Minibinder edits against a DeoR-type helix-turn-helix protein

Target, an HTH deoR-type domain-containing protein from the Bacteroidota/Chlorobiota group (possibly a single domain of it): MIKDFENRTIYDPVNDPVSVDDPENDPENERQKHLLFLIGQNRRISITELTKECKVGRETIKRDLNKLKSLNLLQRIGPAKGGHWEVVSS

Starting binder, 70 residues: QLRKKLKKKLKKILKIILKAIEIAVKIIRKKMEKAKNNQEYAKLKKKRNALYSAYIKADKILRKVEKSLQ

Computed backbone of the complex, before any changes:
Amino acid sequence: MIKDFENRTIYDPVNDPVSVDDPENDPENERQKHLLFLIGQNRRISITELTKECKVGRETIKRDLNKLKSLNLLQRIGPAKGGHWEVVSS
Amino acid sequence: QLRKKLKKKLKKILKIILKAIEIAVKIIRKKMEKAKNNQEYAKLKKKRNALYSAYIKADKILRKVEKSLQ
């Protein structure tokens, strides 16, 4: 039984410690996979286009991209203008 | 020279695989839009995320093959 559930238990879903059962089901994790998929299709995809595809704000996208870089799953090649993204294999 | 020919063949196969995954993602996304309940939606979402993962892996291999051919 996972212990992270306590913080958000209402009676029905939250009374036990389960905050993240599976990284795949975490919204940020799901969006991170979606981002890597989109970047794989277009290495020069803009943040603006990512916001449109993921239907979230720019700050959320930037936060996700920074997270992916910190996890060594993504890196920026070249400048912010005219560069591109590279998906890193770990 | 044989290795180079094999790498070009692998590049071509990987491009076909990546395209097939793209089509499968599109189909799954359409099915998710039409899902009739939360359980079906969650099942389709899990399949979609697995397809994303497969795409990411195959794309990384393709990029390595492309660099080795330069």
């Amino acid at each position: 039984m996972i212990k992270d559930f306590e913080n958000r238990t209402i009676y029905d879903p939250v009374n036990d410690p389960v905050s993240v059962d599976d990284p795949e089901n975490d919204p940020e994790n799901e969006r991170q996979k979606h981002l890597l998929f989109l970047i794989g299709q277009n290495r020069r995809i803009s943040i603006t286009e990512l916001t449109k595809e993921c239907k979230v704000g720019r700050e959320t996208i930037k936060r996700d991209l920074n997270k992916l870089k910190s996890l060594n799953l993504l890196q920026r090649i070249g400048p912010a203008k005219g560069g591109h993204w590279e998906v890193v294999s770990s | 020279q044989l290795r180079k020919k094999l790498k070009k063949k692998l590049k071509k196969i990987l491009k076909i695989i990546l395209k097939a995954i793209e089509i499968a993602v599109k189909i799954i996304r359409k099915k998710m839009e039409k899902a009739k309940n939360n359980q079906e939606y969650a099942k389709l979402k899990k399949k979609r995320n697995a397809l994303y993962s497969a795409y990411i892996k195959a794309d990384k291999i393709l990029r390595k093959v492309e660099k080795s051919l330069q």

The site centres on a helical stretch of the target carrying E30, K33, H34, L36, F37, G40 and Q41, and extends to R43, E86, V87 and S89. The binder's second helix makes most of the contacts, with E22 and V25 contributing from its first.

All structures and binding effects here are computed predictions, and none has been measured. Each step is compared with the parent, the best design up to that point.

Step 1 combines E22→D, Y52→W and R63→A, and the mutant looks like a big step backward in predicted binding. In the parent, binder E22 rests on target Q41, Y52 lies against target K33, H34 and F37, and R63 forms a salt bridge with target E86. Shorter side chains may miss their partners and tryptophan may be too bulky, but the variant cannot be placed reliably. The parent stays.

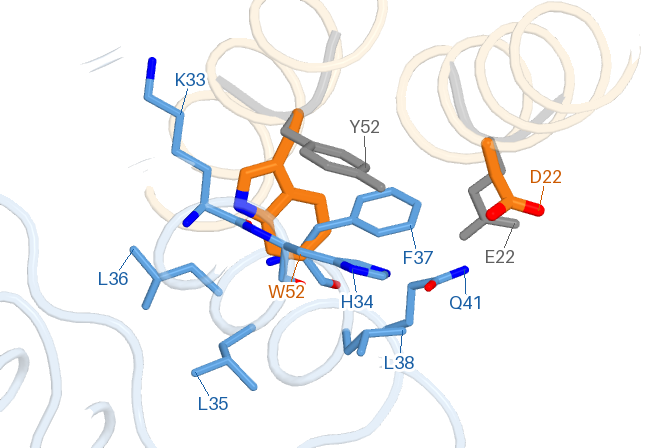
Y52→W and E22→D near target K33, H34, F37 and Q41, with old side chains gray, new ones orange and target residues blue. Only one of the repeated predictions is pictured each time, with dashes for its possible hydrogen bonds; the text goes by what most predictions agree on, which may be fewer bonds.

Step 2 makes E22→H, K45→M and Y52→V. The predicted hold on the target is much looser, with no dependable binding position. Methionine cannot keep binder K45's salt bridge to target E30, and valine covers far less surface than tyrosine. Either could matter, and the edits are dropped.

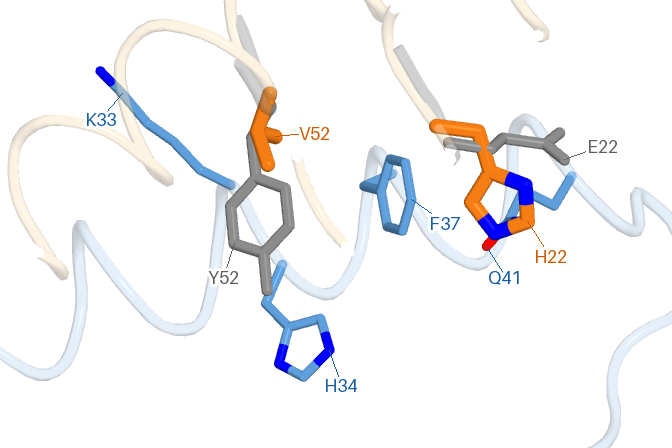
Y52→V and E22→H beside target K33, H34, F37 and Q41.

For step 3, the K45→Y, Y55→F and I56→Q variant is predicted to bind far worse and is discarded. Binder Y55, which lies over target F37, G40 and Q41, loses its hydroxyl. Polar glutamine replaces the isoleucine against target L36, and the charge facing target E30 goes too. With the docking uncertain, these costs cannot be separated.

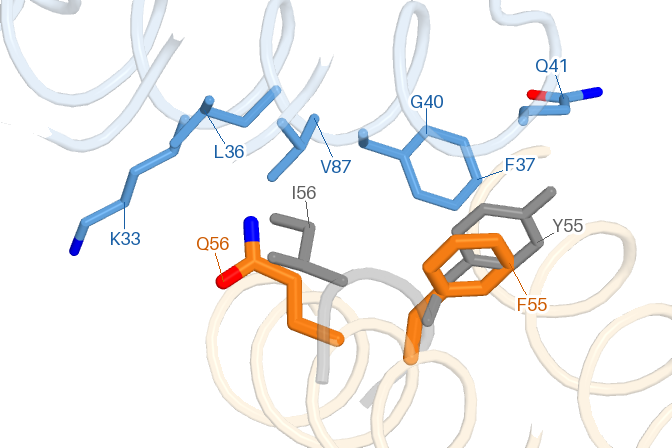
Y55→F and I56→Q with target L36, F37, G40 and Q41.

Step 4 brings K45→A, Y52→G and R63→I, which look like a severe setback for modelled binding. No clear arrangement emerges. Glycine strips away the binder's ring at 52 and tends to destabilise helices, while the other edits remove the charges paired with target E30 and E86. None is kept.

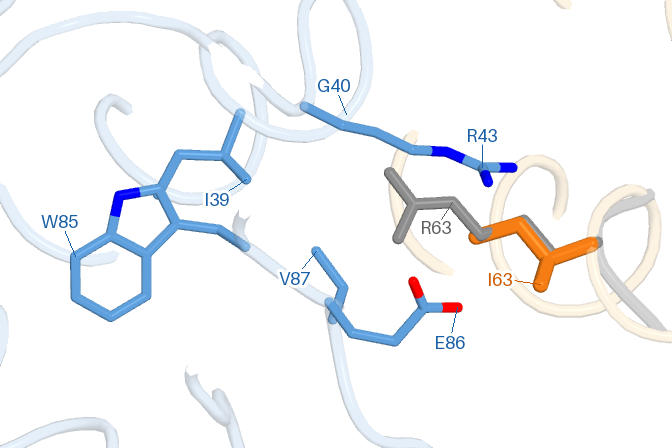
R63→I near target R43, E86 and V87.

The edits in step 5 are E22→S, Y52→W and R63→Y. The expected hold is far looser, and the parent stands. Tryptophan at binder 52 again accompanies an unresolved complex, but so does losing the arginine that pairs with target E86, so neither can be singled out.

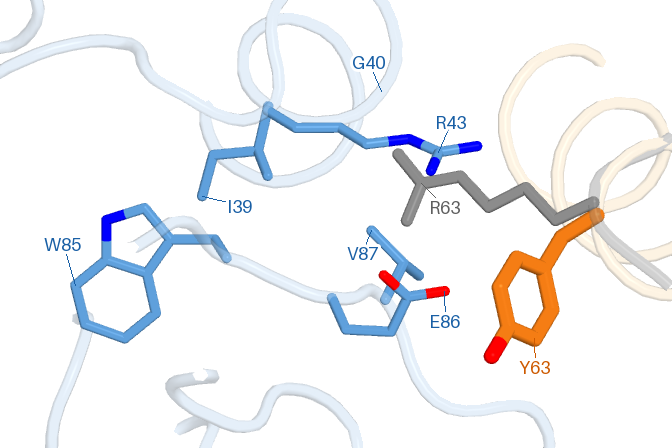
R63→Y beside target R43, E86 and V87.

Step 6 tests Y52→M alone, and this variant is predicted to bind far worse. It has no trustworthy placement and is set aside. Methionine is hydrophobic but flexible, and probably cannot replace the flat face that tyrosine presents to target K33, H34 and F37.

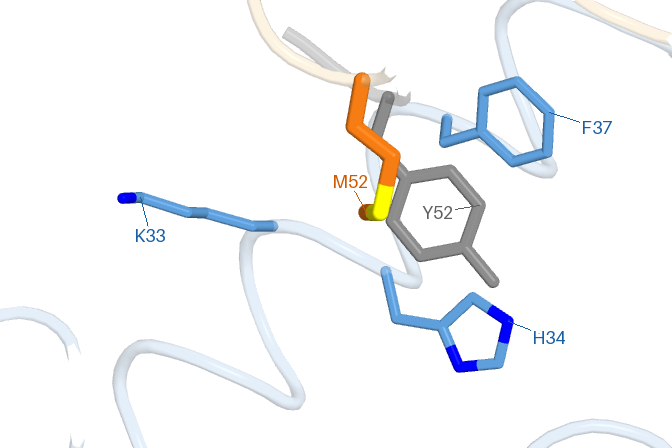
Y52→M against target K33, H34 and F37.

Step 7, Y52→L, also looks like a long step backward in the prediction and is rejected. The binder again finds no convincing seat. Leucine suits a helix well, so the result suggests that target H34 and F37 want an aromatic neighbour, beyond simple hydrophobicity.

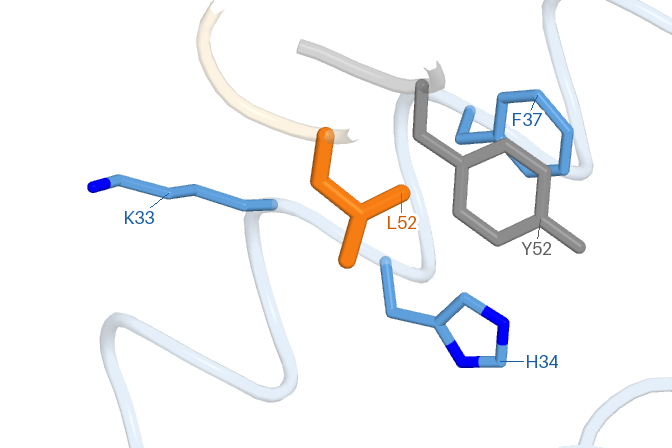
Y52→L against target K33, H34 and F37.

Step 8 makes K46→Q, N49→G and E66→Q. The predicted hold is neither tighter nor looser, so the parent remains. Binder position 46 has no lasting contact either way, and 49 only grazes the target. Binder E66's salt bridge to target R43 disappears, while binder R29 gains a hydrogen bond to target H34 and binder R48 a salt bridge to target E30. The lost bridge may be dispensable, or offset by these gains.

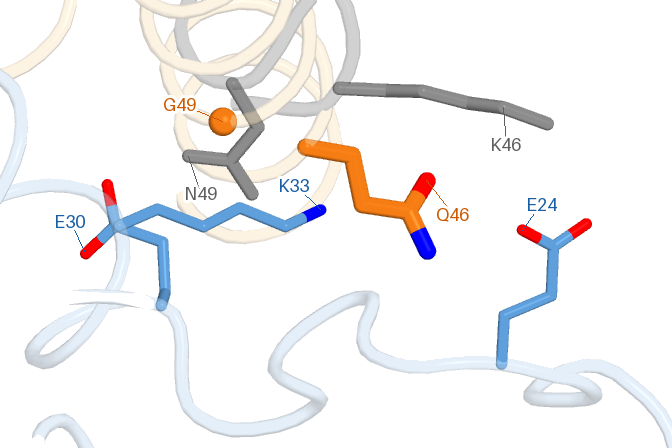
N49→G and K46→Q near target E24, E30 and K33.

In step 9, the K46→L, I56→V and R63→M variant binds far worse by prediction and is dropped. Valine may fall short of target L36, and methionine cannot pair with target E86. These remain guesses, since the binder's position is poorly defined.

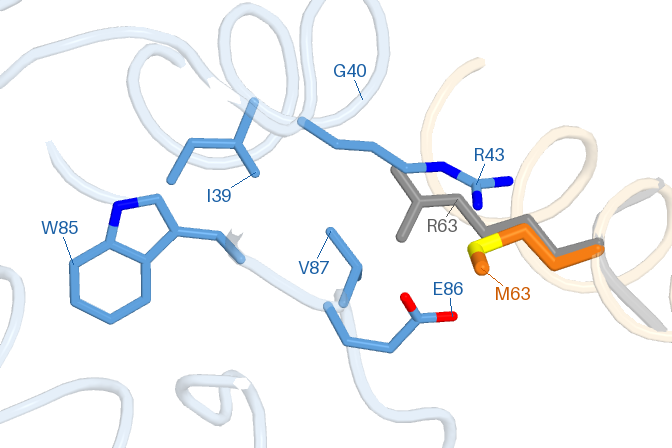
R63→M near target R43, E86 and V87.

Step 10 introduces K46→R, S53→F and I56→M, which look like a major loss of predicted binding. Binder S53 hydrogen-bonds to target K33 in the parent. Phenylalanine cannot do that and may crowd the spot, while methionine reshapes the contact with target L36. No credible complex results, and the parent is retained.

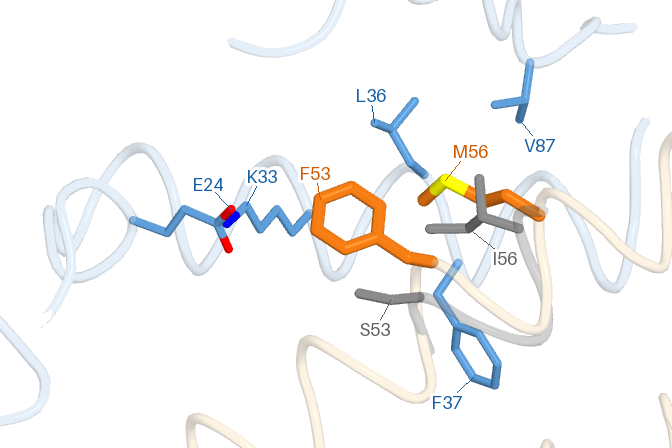
I56→M and S53→F with target K33, L36 and F37.

Step 11 makes E22→K, K60→R and K67→Y. The computed hold is much looser, the placement is doubtful, and nothing carries forward. The binder's charge reverses beside target Q41, whereas the edit against target S89 is conservative and binder K67 has no regular partner. The old contacts do not identify a cause.

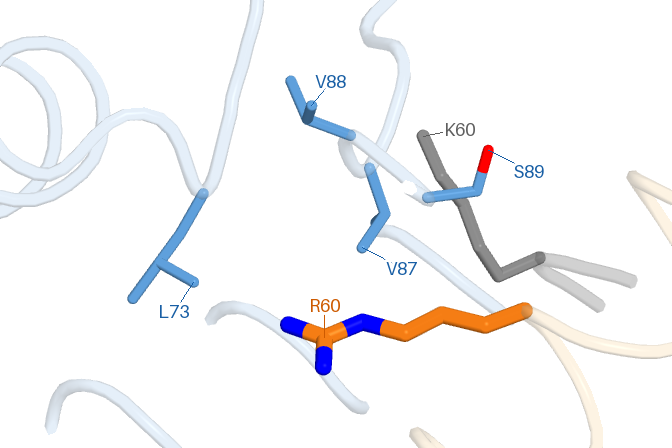
K60→R near target V87, V88 and S89.

For step 12, the K46→F, Y52→R and I56→T variant is expected to bind far worse and is not kept. Arginine brings positive charge toward target K33, and threonine offers target L36 less hydrophobic surface. Both are plausible liabilities, though there is no reliable structure to check.

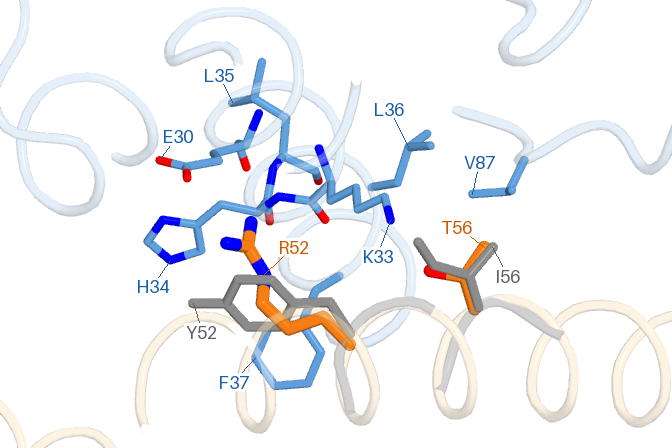
Y52→R and I56→T beside target K33, H34, L36 and F37.

Step 13 combines E22→S, V25→S and K64→R, and the prediction looks like another large step backward. Binder K64 only brushes target S89, but E22 and V25 lean on target Q41 and F37. Small, polar serines may leave the first helix unsupported. The docking is inconclusive, and the parent stays.

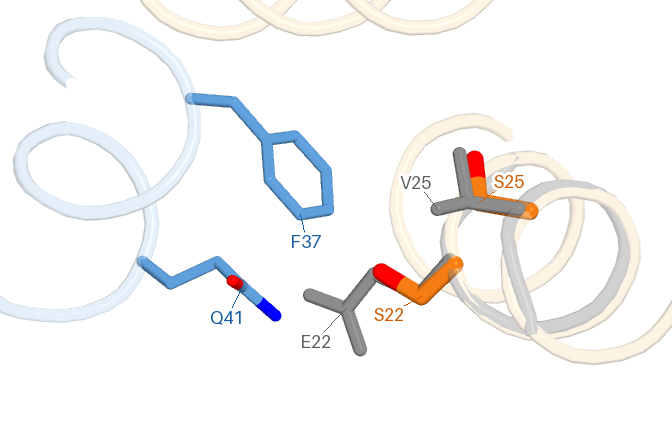
E22→S and V25→S near target F37 and Q41.

Step 14 is Y52→F alone. The predicted hold is tighter, and this becomes the parent. Phenylalanine keeps the packing against target K33, H34 and F37. Given the methionine and leucine results, the ring seems to be what counts, and the hydroxyl may be awkward to bury. Binder R29 and R48 also engage target H34 and E30, although they do so in step 8 without a net benefit.

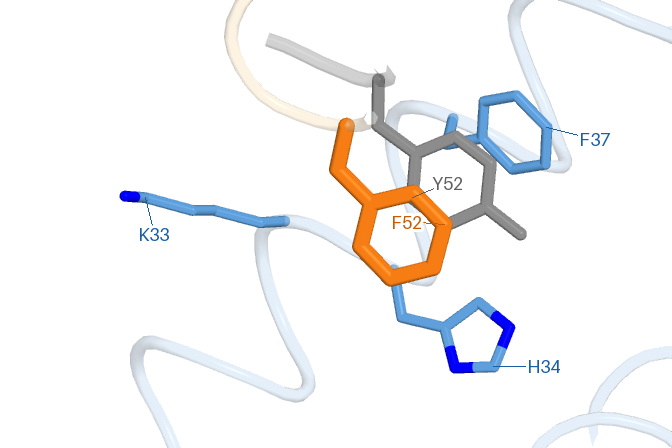
Y52→F against target K33, H34 and F37.

In step 15, the N38→K, Y41→L and K57→A variant is predicted to bind better and takes over as parent. None of these binder positions touches the target consistently, before or after, and binder K45 stops packing on target E30. The contacts do not explain the gain, though the new residues may favor the binder's helical shape.

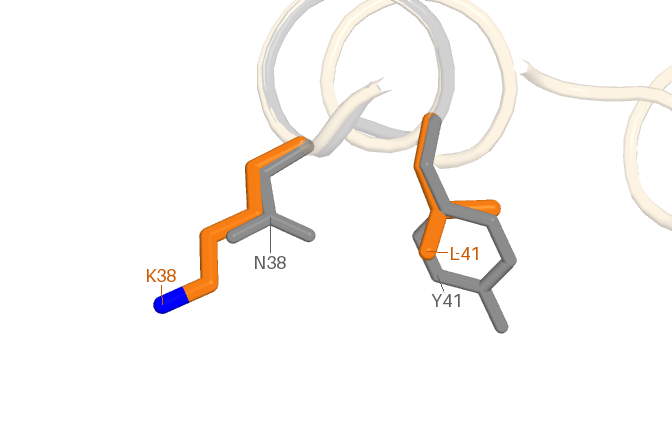
Binder edits N38→K and Y41→L, with no target residue close enough to be drawn.

Step 16 adds K46→R, D59→L and K60→R, which look like an improvement in modelled binding and are all carried forward. Binder 46 still just skims target E24. Binder D59 hardly reaches target G40, whereas L59 packs on target V87, a good hydrophobic match. Binder R60 keeps the contact with target S89 and hydrogen-bonds to the target's V88 backbone and S90. The gain probably comes from this end of the site, but no edit is isolated.

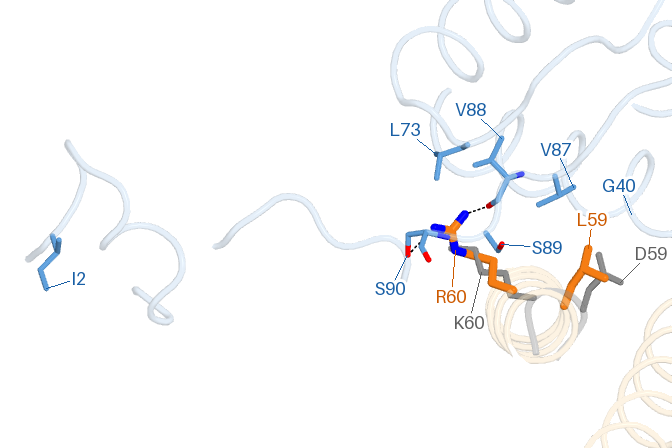
K60→R and D59→L with target V87, V88, S89 and S90.

Step 17 makes E22→T, R63→I and K64→R. The expected hold is tighter, giving a new parent. Binder T22 trades packing on target F37 and Q41 for a hydrogen bond to Q41, and binder Y55 gains one to Q41 too. Binder R63 by now packs on target S89, as does its replacement, while R64 goes from lysine's packing on S89 to a backbone hydrogen bond. The added bonds may explain the gain. R63→I and K64→R also appear in earlier losing sets, so a group's result says little about each member.

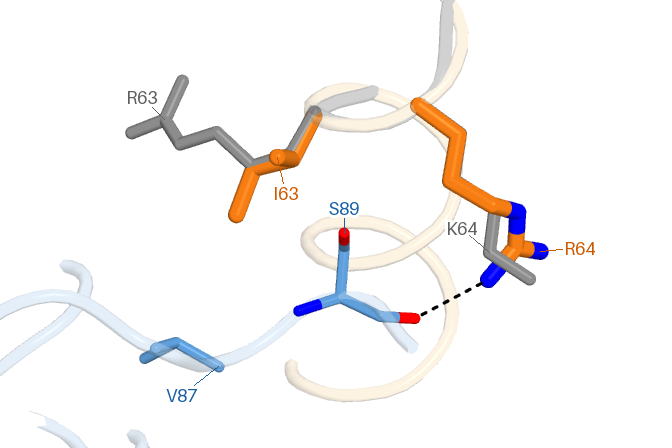
R63→I and K64→R near target V87 and S89.

For step 18, the R29→F, Y55→T and R64→E variant is predicted to bind far worse, leaving the parent in place. Binder F29 packs on target H34, which arginine only grazes, and E64 still hydrogen-bonds to target S89. Binder T55 touches target F37 but loses the packing on G40 and the hydrogen bonds to the G40 backbone and Q41. That lost reach is the likeliest cause, though it is not tested alone.

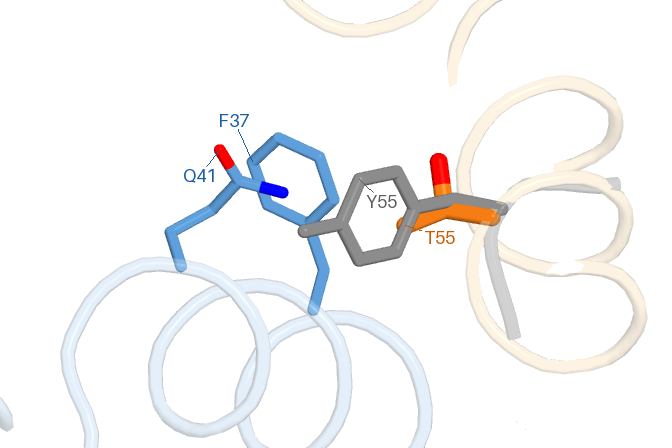
Y55→T beside target F37 and Q41.

Step 19 brings V25→W, R46→K and R48→K, which look like a sharp decline in predicted binding and are discarded. Binder W25 reaches target H34 as well as F37, and the binder shifts. K46 loses a faint contact with target N25, and K48 keeps the bridge to target E30 but sits near the like-charged target K33. Despite new contacts with target L36 and F37, binder N49, F52 and S53 lose those with target E30, H34 and K33 respectively. The bulky tryptophan may be pushing the binder out of place.

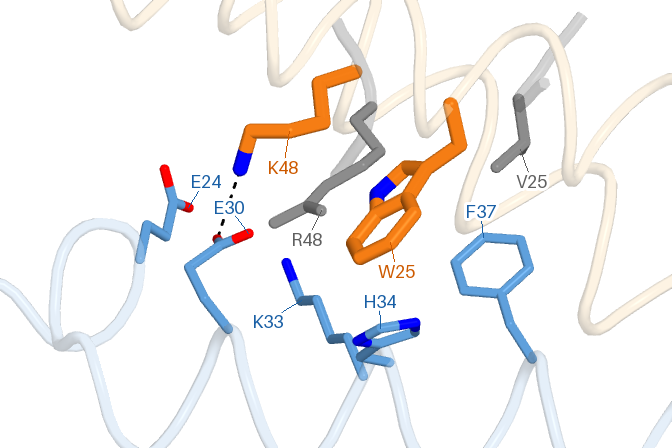
V25→W and R48→K with target E30, K33, H34 and F37.

The best design is the parent from step 17, with a confidently modelled interface and far better predicted binding than the start: QLRKKLKKKLKKILKIILKAITIAVKIIRKKMEKAKNKQELAKLKRKRNALFSAYIAALRILIRVEKSLQ

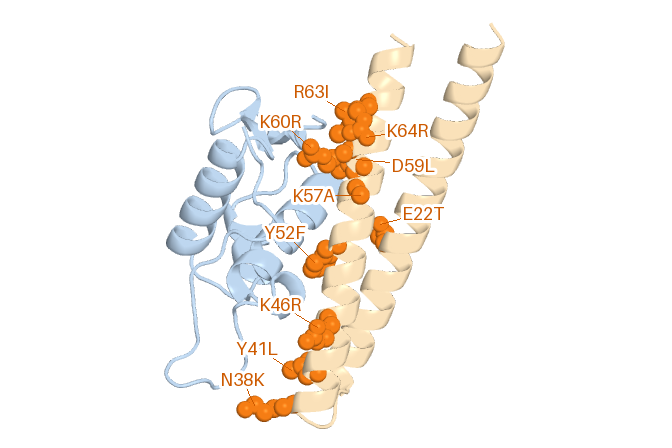
The final complex, with the target pale blue, the binder pale orange and side chains that differ from the start as orange spheres.

The predictions favor a binder that covers the target's helical face around F37. The clearest preference is phenylalanine at binder 52, against target K33, H34 and F37. Around it, the favored design has tyrosine at 55 to reach target G40 and Q41, isoleucine at 56 on target L36, and compact valine at 25 on target F37. Its polar contacts pair binder T22 with target Q41, R48 with target E30, N49 with target E24, and S53 with target K33.

Near the target's C-terminus, the predictions favor hydrophobic binder residues at 59 and 63, against target V87 and S89, and arginines at 60 and 64 that hydrogen-bond to the backbone of that loop. Binder K67 also bonds to target S89.

They disfavor methionine or leucine at binder 52. With less certainty, because the edits come in groups, they also argue against shortening 55, replacing isoleucine at 56, and adding bulk at 25 or 53.